Interviewer: The target is a bacterial thioesterase domain-containing protein: MASRRTIITALGIEITEATHDRVSGTMPVNENTIQYAGFLHGGASVVLAETLASIGTFLHIDPNTQSCFGTEINASHLRSRTSGTVTGVALPIYKGRTTQVWEIQISGDDGKLVCISRCTCAIVNRPAAGTTSGAKGEPASTQEPE

The starting antibody Fv, numbered sequentially along each chain, is: VH: QVQLQESGPGLVKPSETLSLTCTVSGFSMIKHGLHWVRQAPGKGLEWLGVIFYFVPTTYNTPFTSRLTISVDTSKNQFSLKLSSVTAADTAVYYCARLGTGGFDHWGQGTLVTVSS VL: EIVLTQSPDFQSVTPKEKVTITCRASQSVMDNLHWYQQKPDQSPKLLIKHASESVSGIPSRFSGSGSGTDFTLTINSLEAEDAATYYCQQSIRSPLTFGQGTKLEIK

The predicted pose of the binder on its target:
């Protein structure tokens, strides 16, 4: 049984591929993802983009000792949609020890670009205490060994 | 070595619940999509659903009301339950792992026959 | 739902010849298209990932090409062991779907 309801479930986001070098997923254009005028909300596209980038980064960490989270996201909204499904594909731009950057292209059913986004994710070592859900920008607890 | 192995009863009565378990080894379950695929005798491949550790399970549309996929990381297992089975559910059931593209490792498959 | 249509459904083939199997998607899958080989009573085996990427342990006679909606699997010099059913599969959109299969057998 799915155990947790999140924004992913609320927006109907489904993940179709998740690998070290590619993460893809879909999001419907419907009453839960449209803005007041009936067009796909740009913020909903950003949720899809952040989700894909966060998954991509998660695949590169040791979840027993590390956490990851988004630190910056930008998006350009290029086409409006009123119905159907959008598909996002995230590809890594940069894979560092403490930082990853992913580029996400979101397309409509016709294959045309709806949104292009770039998301930066931080990788941090889990502290003994003080990790808080929802807190962004918490400093990394340690530097990479050298 | 990456391995997946299906287990469960080979015979299930109509209207009952088909229950299968896939035991995995040689990789981290939480880093891969874990899938169920079936194949009716003499027919093609049909995707049933996928579980990812931190996102909701996704099911093929005709199965959304009677299929449950779950994972137990402490036992290195993920499971399939399909309720209210009929003869149309007779198939070889495979578990499969999503690799760096496509399903790069599959279980050997287990035949489940739905019969009175 | 994205429908994948393979051609041909069946082909009787001669060893050493070049064999081409096509897969057409009902809408773009970009390069998220994979090919599998399945021999009788065996699980499917991944041959080609992401339309054209090689898979470790697969003979070089297998190659793939295409993007968007039209894809091709090529076996450059068929061997008798290549008699099998071949499936394409897309991974861009749920539900994930397979083509109907192409059965190759030796003349």
């Amino acid at each position: 049984m799915a155990s947790r309801r999140t924004i992913i479930t609320a927006l109907g986001i489904e993940i179709t591929e998740a690998t070290h070098d590619r993460v893809s997923g879909t999001m419907p254009v419907n009453e839960n993802t449209i803005q007041y005028a009936g067009f796909l909300h740009g913020g909903a596209s950003v949720v899809l983009a952040e989700t894909l980038a966060s998954i991509g980064t998660f695949l590169h960490i040791d979840p027993n000792t590390q956490s990851c989270f988004g630190t910056e996201i930008n998006a350009s909204h290029l086409r409006s949609r009123t119905s159907g499904t959008v598909t996002g594909v995230a590809l890594p731009i940069y894979k560092g020890r403490t930082t990853q950057v992913w580029e996400i292209q979101i397309s409509g059913d016709d294959g045309k670009l709806v949104c292009i986004s770039r998301c930066t994710c931080a990788i941090v070592n889990r502290p003994a205490a003080g990790t808080t859900s929802g807190a962004k920008g918490e400093p990394a607890s340690t530097q990479e060994p050298e | 070595q990456v391995q997946l192995q299906e287990s469960g009863p080979g015979l299930v009565k109509p209207s009952e619940t088909l229950s299968l378990t896939c035991t995995v080894s040689g990789f981290s379950m939480i880093k891969h999509g874990l899938h169920w695929v079936r194949q009716a005798p003499g027919k093609g491949l049909e995707w049933l659903g996928v579980i990812f550790y931190f996102v909701p399970t996704t099911y093929n549309t005709p199965f959304t009301s009677r299929l449950t996929i779950s994972v137990d990381t402490s036992k290195n297992q993920f499971s399939l339950k399909l309720s209210s089975v009929t003869a149309a559910d007779t198939a070889v059931y495979y578990c499969a792992r999503l690799g760096t593209g496509g399903f790069d490792h599959w279980g050997q498959g287990t035949l489940v026959t739905v019969s009175s | 739902e994205i429908v994948l249509t393979q051609s041909p459904d069946f082909q009787s083939v001669t060893p050493k010849e070049k064999v081409t199997i096509t897969c057409r998607a009902s809408q773009s899958v970009m390069d998220n298209l994979h090919w599998y080989q399945q021999k009788p009573d065996q699980s499917p085996k991944l041959l080609i990932k992401h339309a054209s990427e090689s898979v470790s342990g697969i003979p070089s006679r297998f190659s793939g090409s295409g993007s968007g909606t039209d894809f091709t699997l090529t076996i450059n010099s068929l061997e008798a062991e290549d008699a099998a059913t071949y499936y394409c599969q897309q991974s861009i959109r749920s539900p994930l779907t397979f083509g109907q299969g192409t059965k190759l057998e030796i003349k």

Designer: Every structure and binding outcome here is a computational prediction, not a measurement.

Interviewer: The first round is K to R at heavy position 31. The lysine rests on target L59 and hydrogen-bonds to the backbone of L59 and I61. Is binding preserved, improved or reduced?

Designer: Reduced, in the prediction, so the start remains our template. Arginine keeps those contacts, which leaves the drop unexplained.

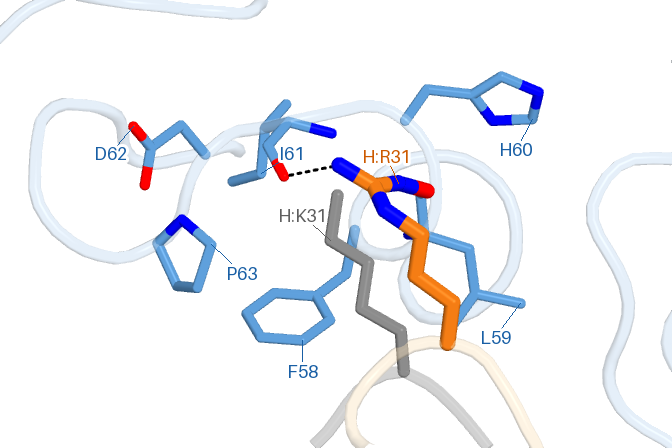
K (gray) to R (orange) at heavy position 31, with target F58 through P63 in blue. Dashes in these pictures mark polar contacts in a single prediction; the discussion ignores those that don't recur across predictions.

Interviewer: Next, F to V at heavy position 52 and F to P at heavy 54. The first ring contacts target I15 and A18, the second I55 and F58. Does this variant bind more tightly?

Designer: No; predicted binding is far weaker, with no reliable placement on the target. Removing both rings probably strips away hydrophobic contact, and proline may distort the loop.

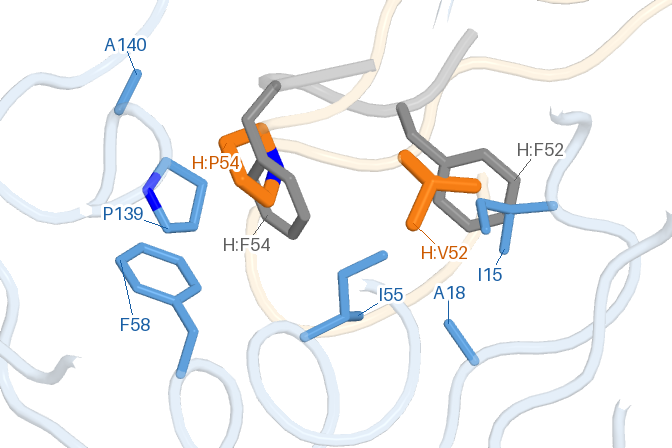
F to V at heavy 52 and F to P at heavy 54, with target I15, A18, I55 and F58.

Interviewer: Now T to D at heavy position 100 and D to N at light 31. The threonine grazes target E17 and T19; the original aspartate forms a salt bridge with target R22. What happens to affinity?

Designer: Predicted affinity rises, and both mutations enter the template. Heavy D100 hydrogen-bonds to target H20, and light N31 to target R22. The added polar contact may help, but neither mutation can be credited alone.

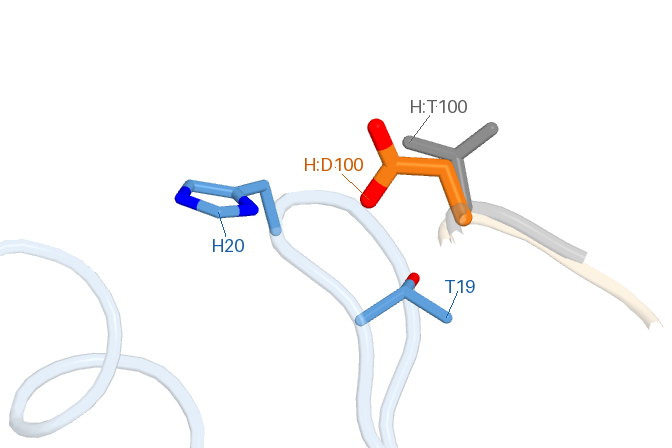
T to D at heavy 100, with target T19 and H20.

Interviewer: Take V to W at heavy position 55, where valine touches target I15. Weaker or stronger?

Designer: Weaker, the prediction suggests. Tryptophan reaches target I8, I13, I15, T51 and I55, but light S94 loses its hydrogen bond to target E14. The bulk may shift the antibody.

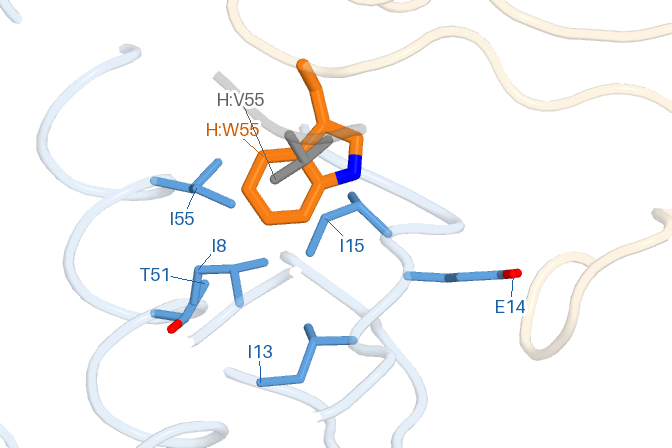
V to W at heavy 55, with target I8, I13, I15 and I55.

Interviewer: K to L at heavy position 31 and D to I at heavy 100 replace the residues bonding to the target's L59 and I61 backbone and to its H20. Any penalty?

Designer: Yes, a large predicted one, and no dependable pose emerges. Neither new side chain can hydrogen-bond, so two polar anchors are probably lost together.

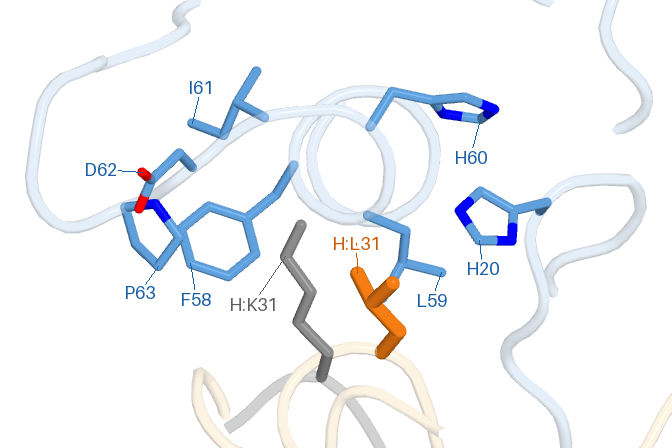
K to L at heavy 31, with target L59, I61 and P63.

Interviewer: Gain, loss or no change from D to Q at heavy position 100, the partner of target H20?

Designer: No predicted change, so aspartate stays. Glutamine lies against target T19 and H20, bonding to the histidine's side chain and backbone. Hydrogen bonding seems to matter more here than charge.

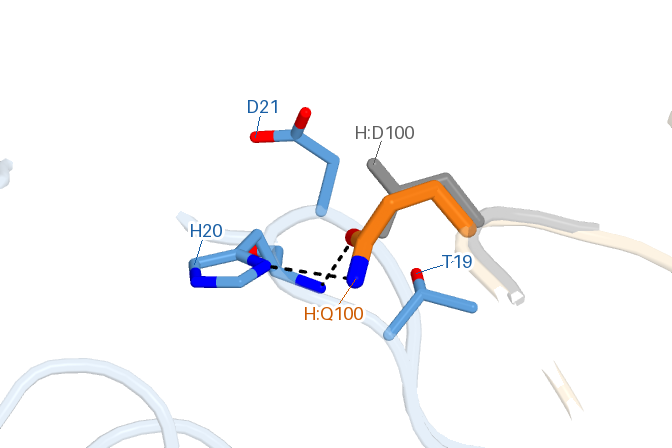
D to Q at heavy 100, with target T19, H20 and D21.

Interviewer: Is binding preserved, improved or reduced after L to P at light position 96, where leucine only brushes target T16?

Designer: Reduced, as modelled. Proline makes no consistent target contact, and its constrained backbone may disturb the light loop running along target E14 to E17.

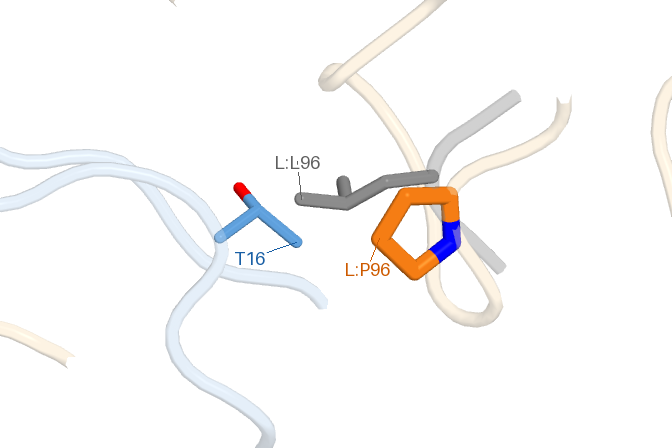
L to P at light 96, with target T16.

Interviewer: This round pairs K to F at heavy position 31 with V to Y at heavy 55. Lysine bonds to the target backbone at L59 and I61; valine meets target I15. Is binding tighter?

Designer: No, it is predicted to be weaker. Tyrosine contacts target I8, I13, I15 and I55 and bonds to the I13 backbone. Phenylalanine still touches target L59 but loses lysine's hydrogen bonds, which extra packing may not repay.

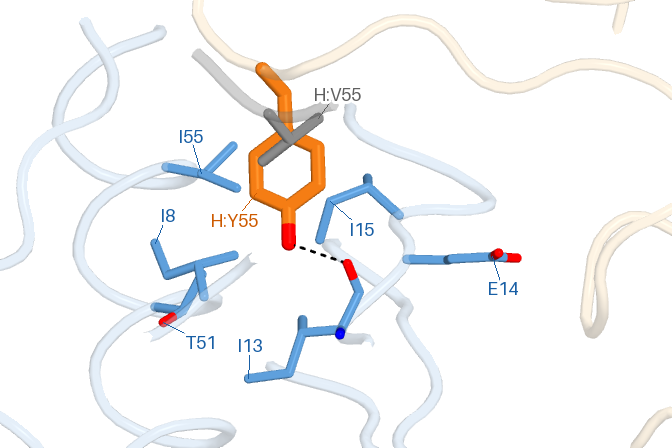
V to Y at heavy 55, with target I8, I13, I15 and I55.

Interviewer: Starting from those same contacts, what do K to R at heavy position 31 and V to I at heavy 55 do to affinity?

Designer: They lower the predicted affinity. Isoleucine touches target I15 and I55, while arginine keeps the backbone bonds but stops packing against target L59. Arginine also fares worse alone, so isoleucine may not be responsible.

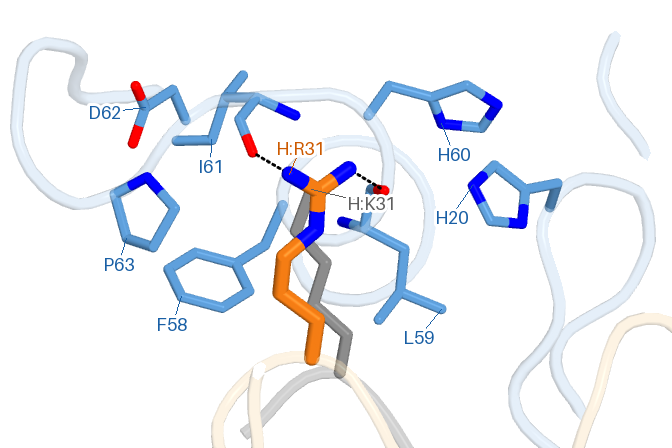
K to R at heavy 31, with target L59, I61 and P63.

Interviewer: Consider F to W at heavy position 54 with G to I at heavy 99. Phenylalanine contacts target I55, F58, E144 and P145; glycine skims target A18 and T19. Weaker or stronger?

Designer: Far weaker by prediction, without a convincing bound arrangement. Both mutations add bulk, so crowding at either site is plausible.

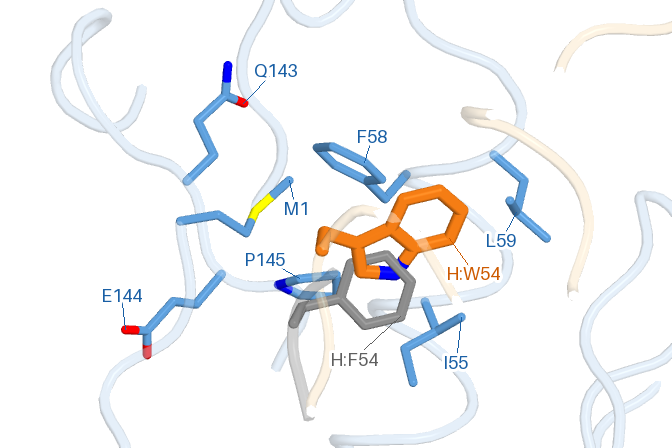
F to W at heavy 54, with target I55, F58, E144 and P145.

Interviewer: Then G to Q at heavy position 102 and M to D at light 30. Glycine hardly reaches target E17, and methionine leans on target V89. Any penalty?

Designer: Yes, a severe one is predicted, and the pose is uncertain. A charge beside the target's valine could be costly, or the heavy loop may need its glycine.

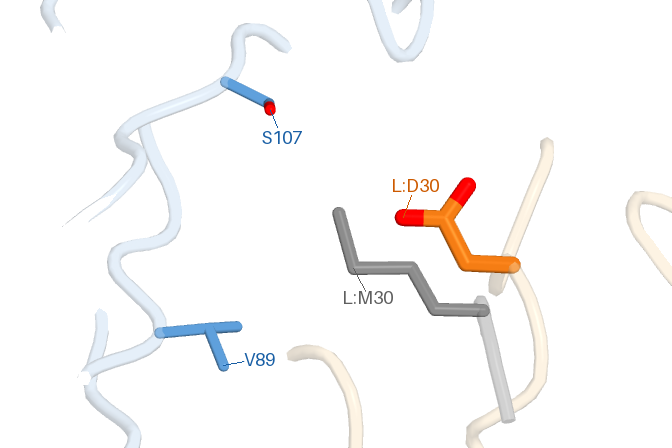
M to D at light 30, with target V89 and S107.

Interviewer: Gain, loss or no change from N to S at light position 32, where asparagine hydrogen-bonds to target E17 and R22?

Designer: A predicted gain, and serine joins the template. It bonds only to target E17, which light H50 stops contacting. A smaller polar group may fit more comfortably, though the contacts don't explain the gain.

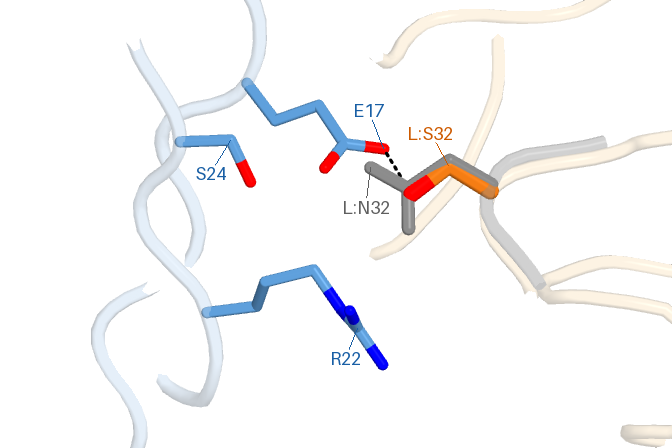
N to S at light 32, with target E17, R22 and S24.

Interviewer: What about T to K at heavy position 58, which sits against target E14? Is binding preserved, improved or reduced?

Designer: Preserved, as computed, so threonine stays. Lysine adds a salt bridge to target E14 while light S94 loses its bond to that glutamate, perhaps an even trade.

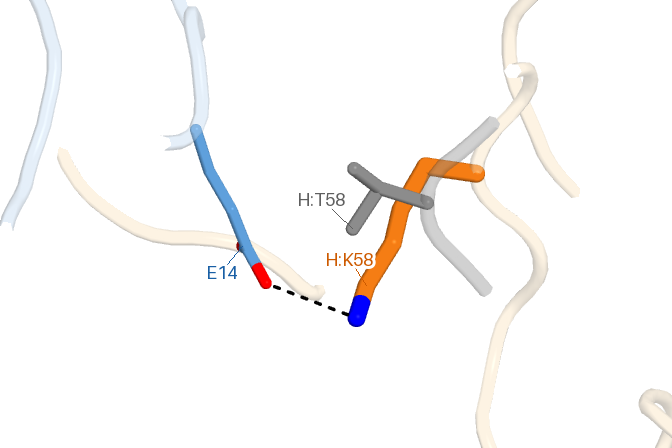
T to K at heavy 58, with target E14.

Interviewer: With L to Q at heavy position 98, where leucine lies against target E17, does the antibody bind more tightly?

Designer: Yes, it is predicted to, and this becomes the template. Glutamine keeps that contact and hydrogen-bonds to the target's A18 backbone. Light H34 gains a bond to target E17 as light S32 loses one. An amide probably suits these polar surroundings better than leucine.

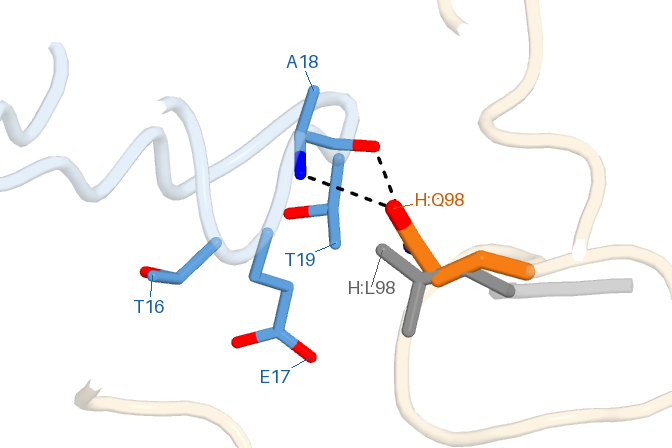
L to Q at heavy 98, with target T16 through T19.

Interviewer: Now F to N at heavy position 54 and S to T at light 91. The ring touches target F58, E144 and P145; serine bonds to target E17 and, through its backbone, T16. What does that do to affinity?

Designer: Lowers it, in the model. Threonine retains serine's contacts, but asparagine merely grazes target I8, and heavy Q98 switches its bond from target A18 to T16. Losing the ring is the likelier cause, though it isn't isolated.

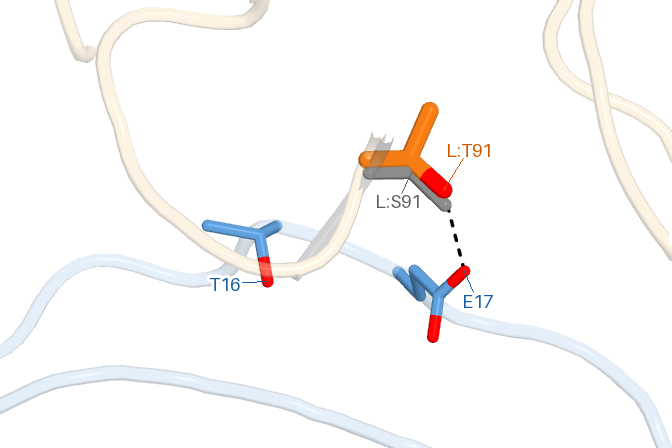
S to T at light 91, with target T16 and E17.

Interviewer: K to R at heavy position 31 comes with I to L at light 92. Lysine now contacts target F58, L59 and P63 alongside its backbone bonds; isoleucine touches target T87, and its backbone bonds to target T16. Weaker or stronger?

Designer: Probably neither; predicted binding is roughly equal, and the template stands. Both positions keep their hydrogen bonds, and leucine still meets target T87. Arginine's cost may depend on its setting, or leucine may offset it.

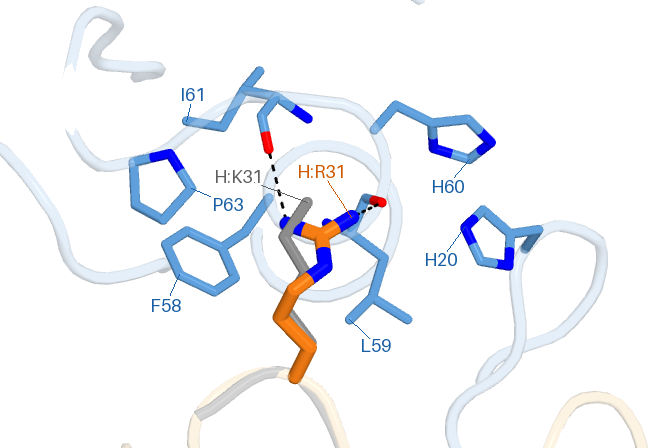
K to R at heavy 31, with target F58, L59, I61 and P63.

Interviewer: Any penalty from D to I at heavy position 100 with G to H at heavy 101? Aspartate contacts target T19 and bonds to H20; glycine scarcely meets target E17 and T19.

Designer: Yes, a large computed penalty. Isoleucine bonds only through its backbone, to target T19, and histidine touches target R22. Losing the H20 bonds, reshaping the loop, or both could be responsible.

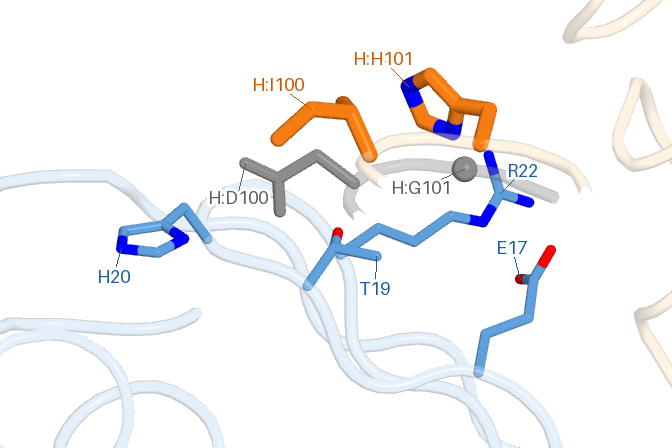
D to I at heavy 100 and G to H at heavy 101, with target E17, T19, H20 and R22.

Interviewer: Which design comes out best overall?

Designer: The one carrying heavy Q98 and D100 with light N31 and S32, predicted to bind far better than the start: VH: QVQLQESGPGLVKPSETLSLTCTVSGFSMIKHGLHWVRQAPGKGLEWLGVIFYFVPTTYNTPFTSRLTISVDTSKNQFSLKLSSVTAADTAVYYCARQGDGGFDHWGQGTLVTVSS VL: EIVLTQSPDFQSVTPKEKVTITCRASQSVMNSLHWYQQKPDQSPKLLIKHASESVSGIPSRFSGSGSGTDFTLTINSLEAEDAATYYCQQSIRSPLTFGQGTKLEIK

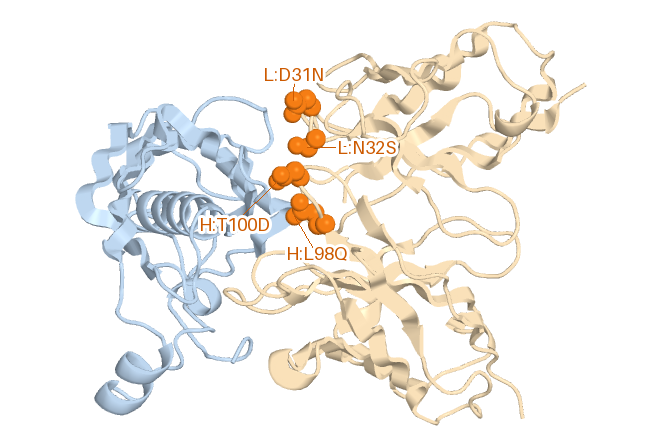
The final complex, with the target pale blue, the binder pale orange and side chains differing from the start as orange spheres.

Interviewer: So what does this target want from a binder?

Designer: The predictions favor hydrophobic packing beside a polar network. Aromatic heavy F52 and F54 cover target I55 and F58, while compact heavy V55 and P56 fit around target I8. Heavy K31 donates hydrogen bonds to the target backbone at L59 and I61.

On the polar side, they favor an amide at heavy 98 for the target's A18 backbone, and aspartate or glutamine at heavy 100 for target H20. In the final complex, neutral light N31 and S32 bond to target R22, and light H34, H50 and S91 to target E17. Light R93 pairs with target D109, and nonpolar light M30 and I92 cover target V89 and T87.

They disfavor tryptophan at heavy 55 and proline at light 96. Paired mutations also caution against hydrophobic residues at heavy 31 or 100, replacing either phenylalanine, charging light 30, or enlarging heavy glycines 99, 101 and 102. Extra contacts alone do not ensure better predicted binding.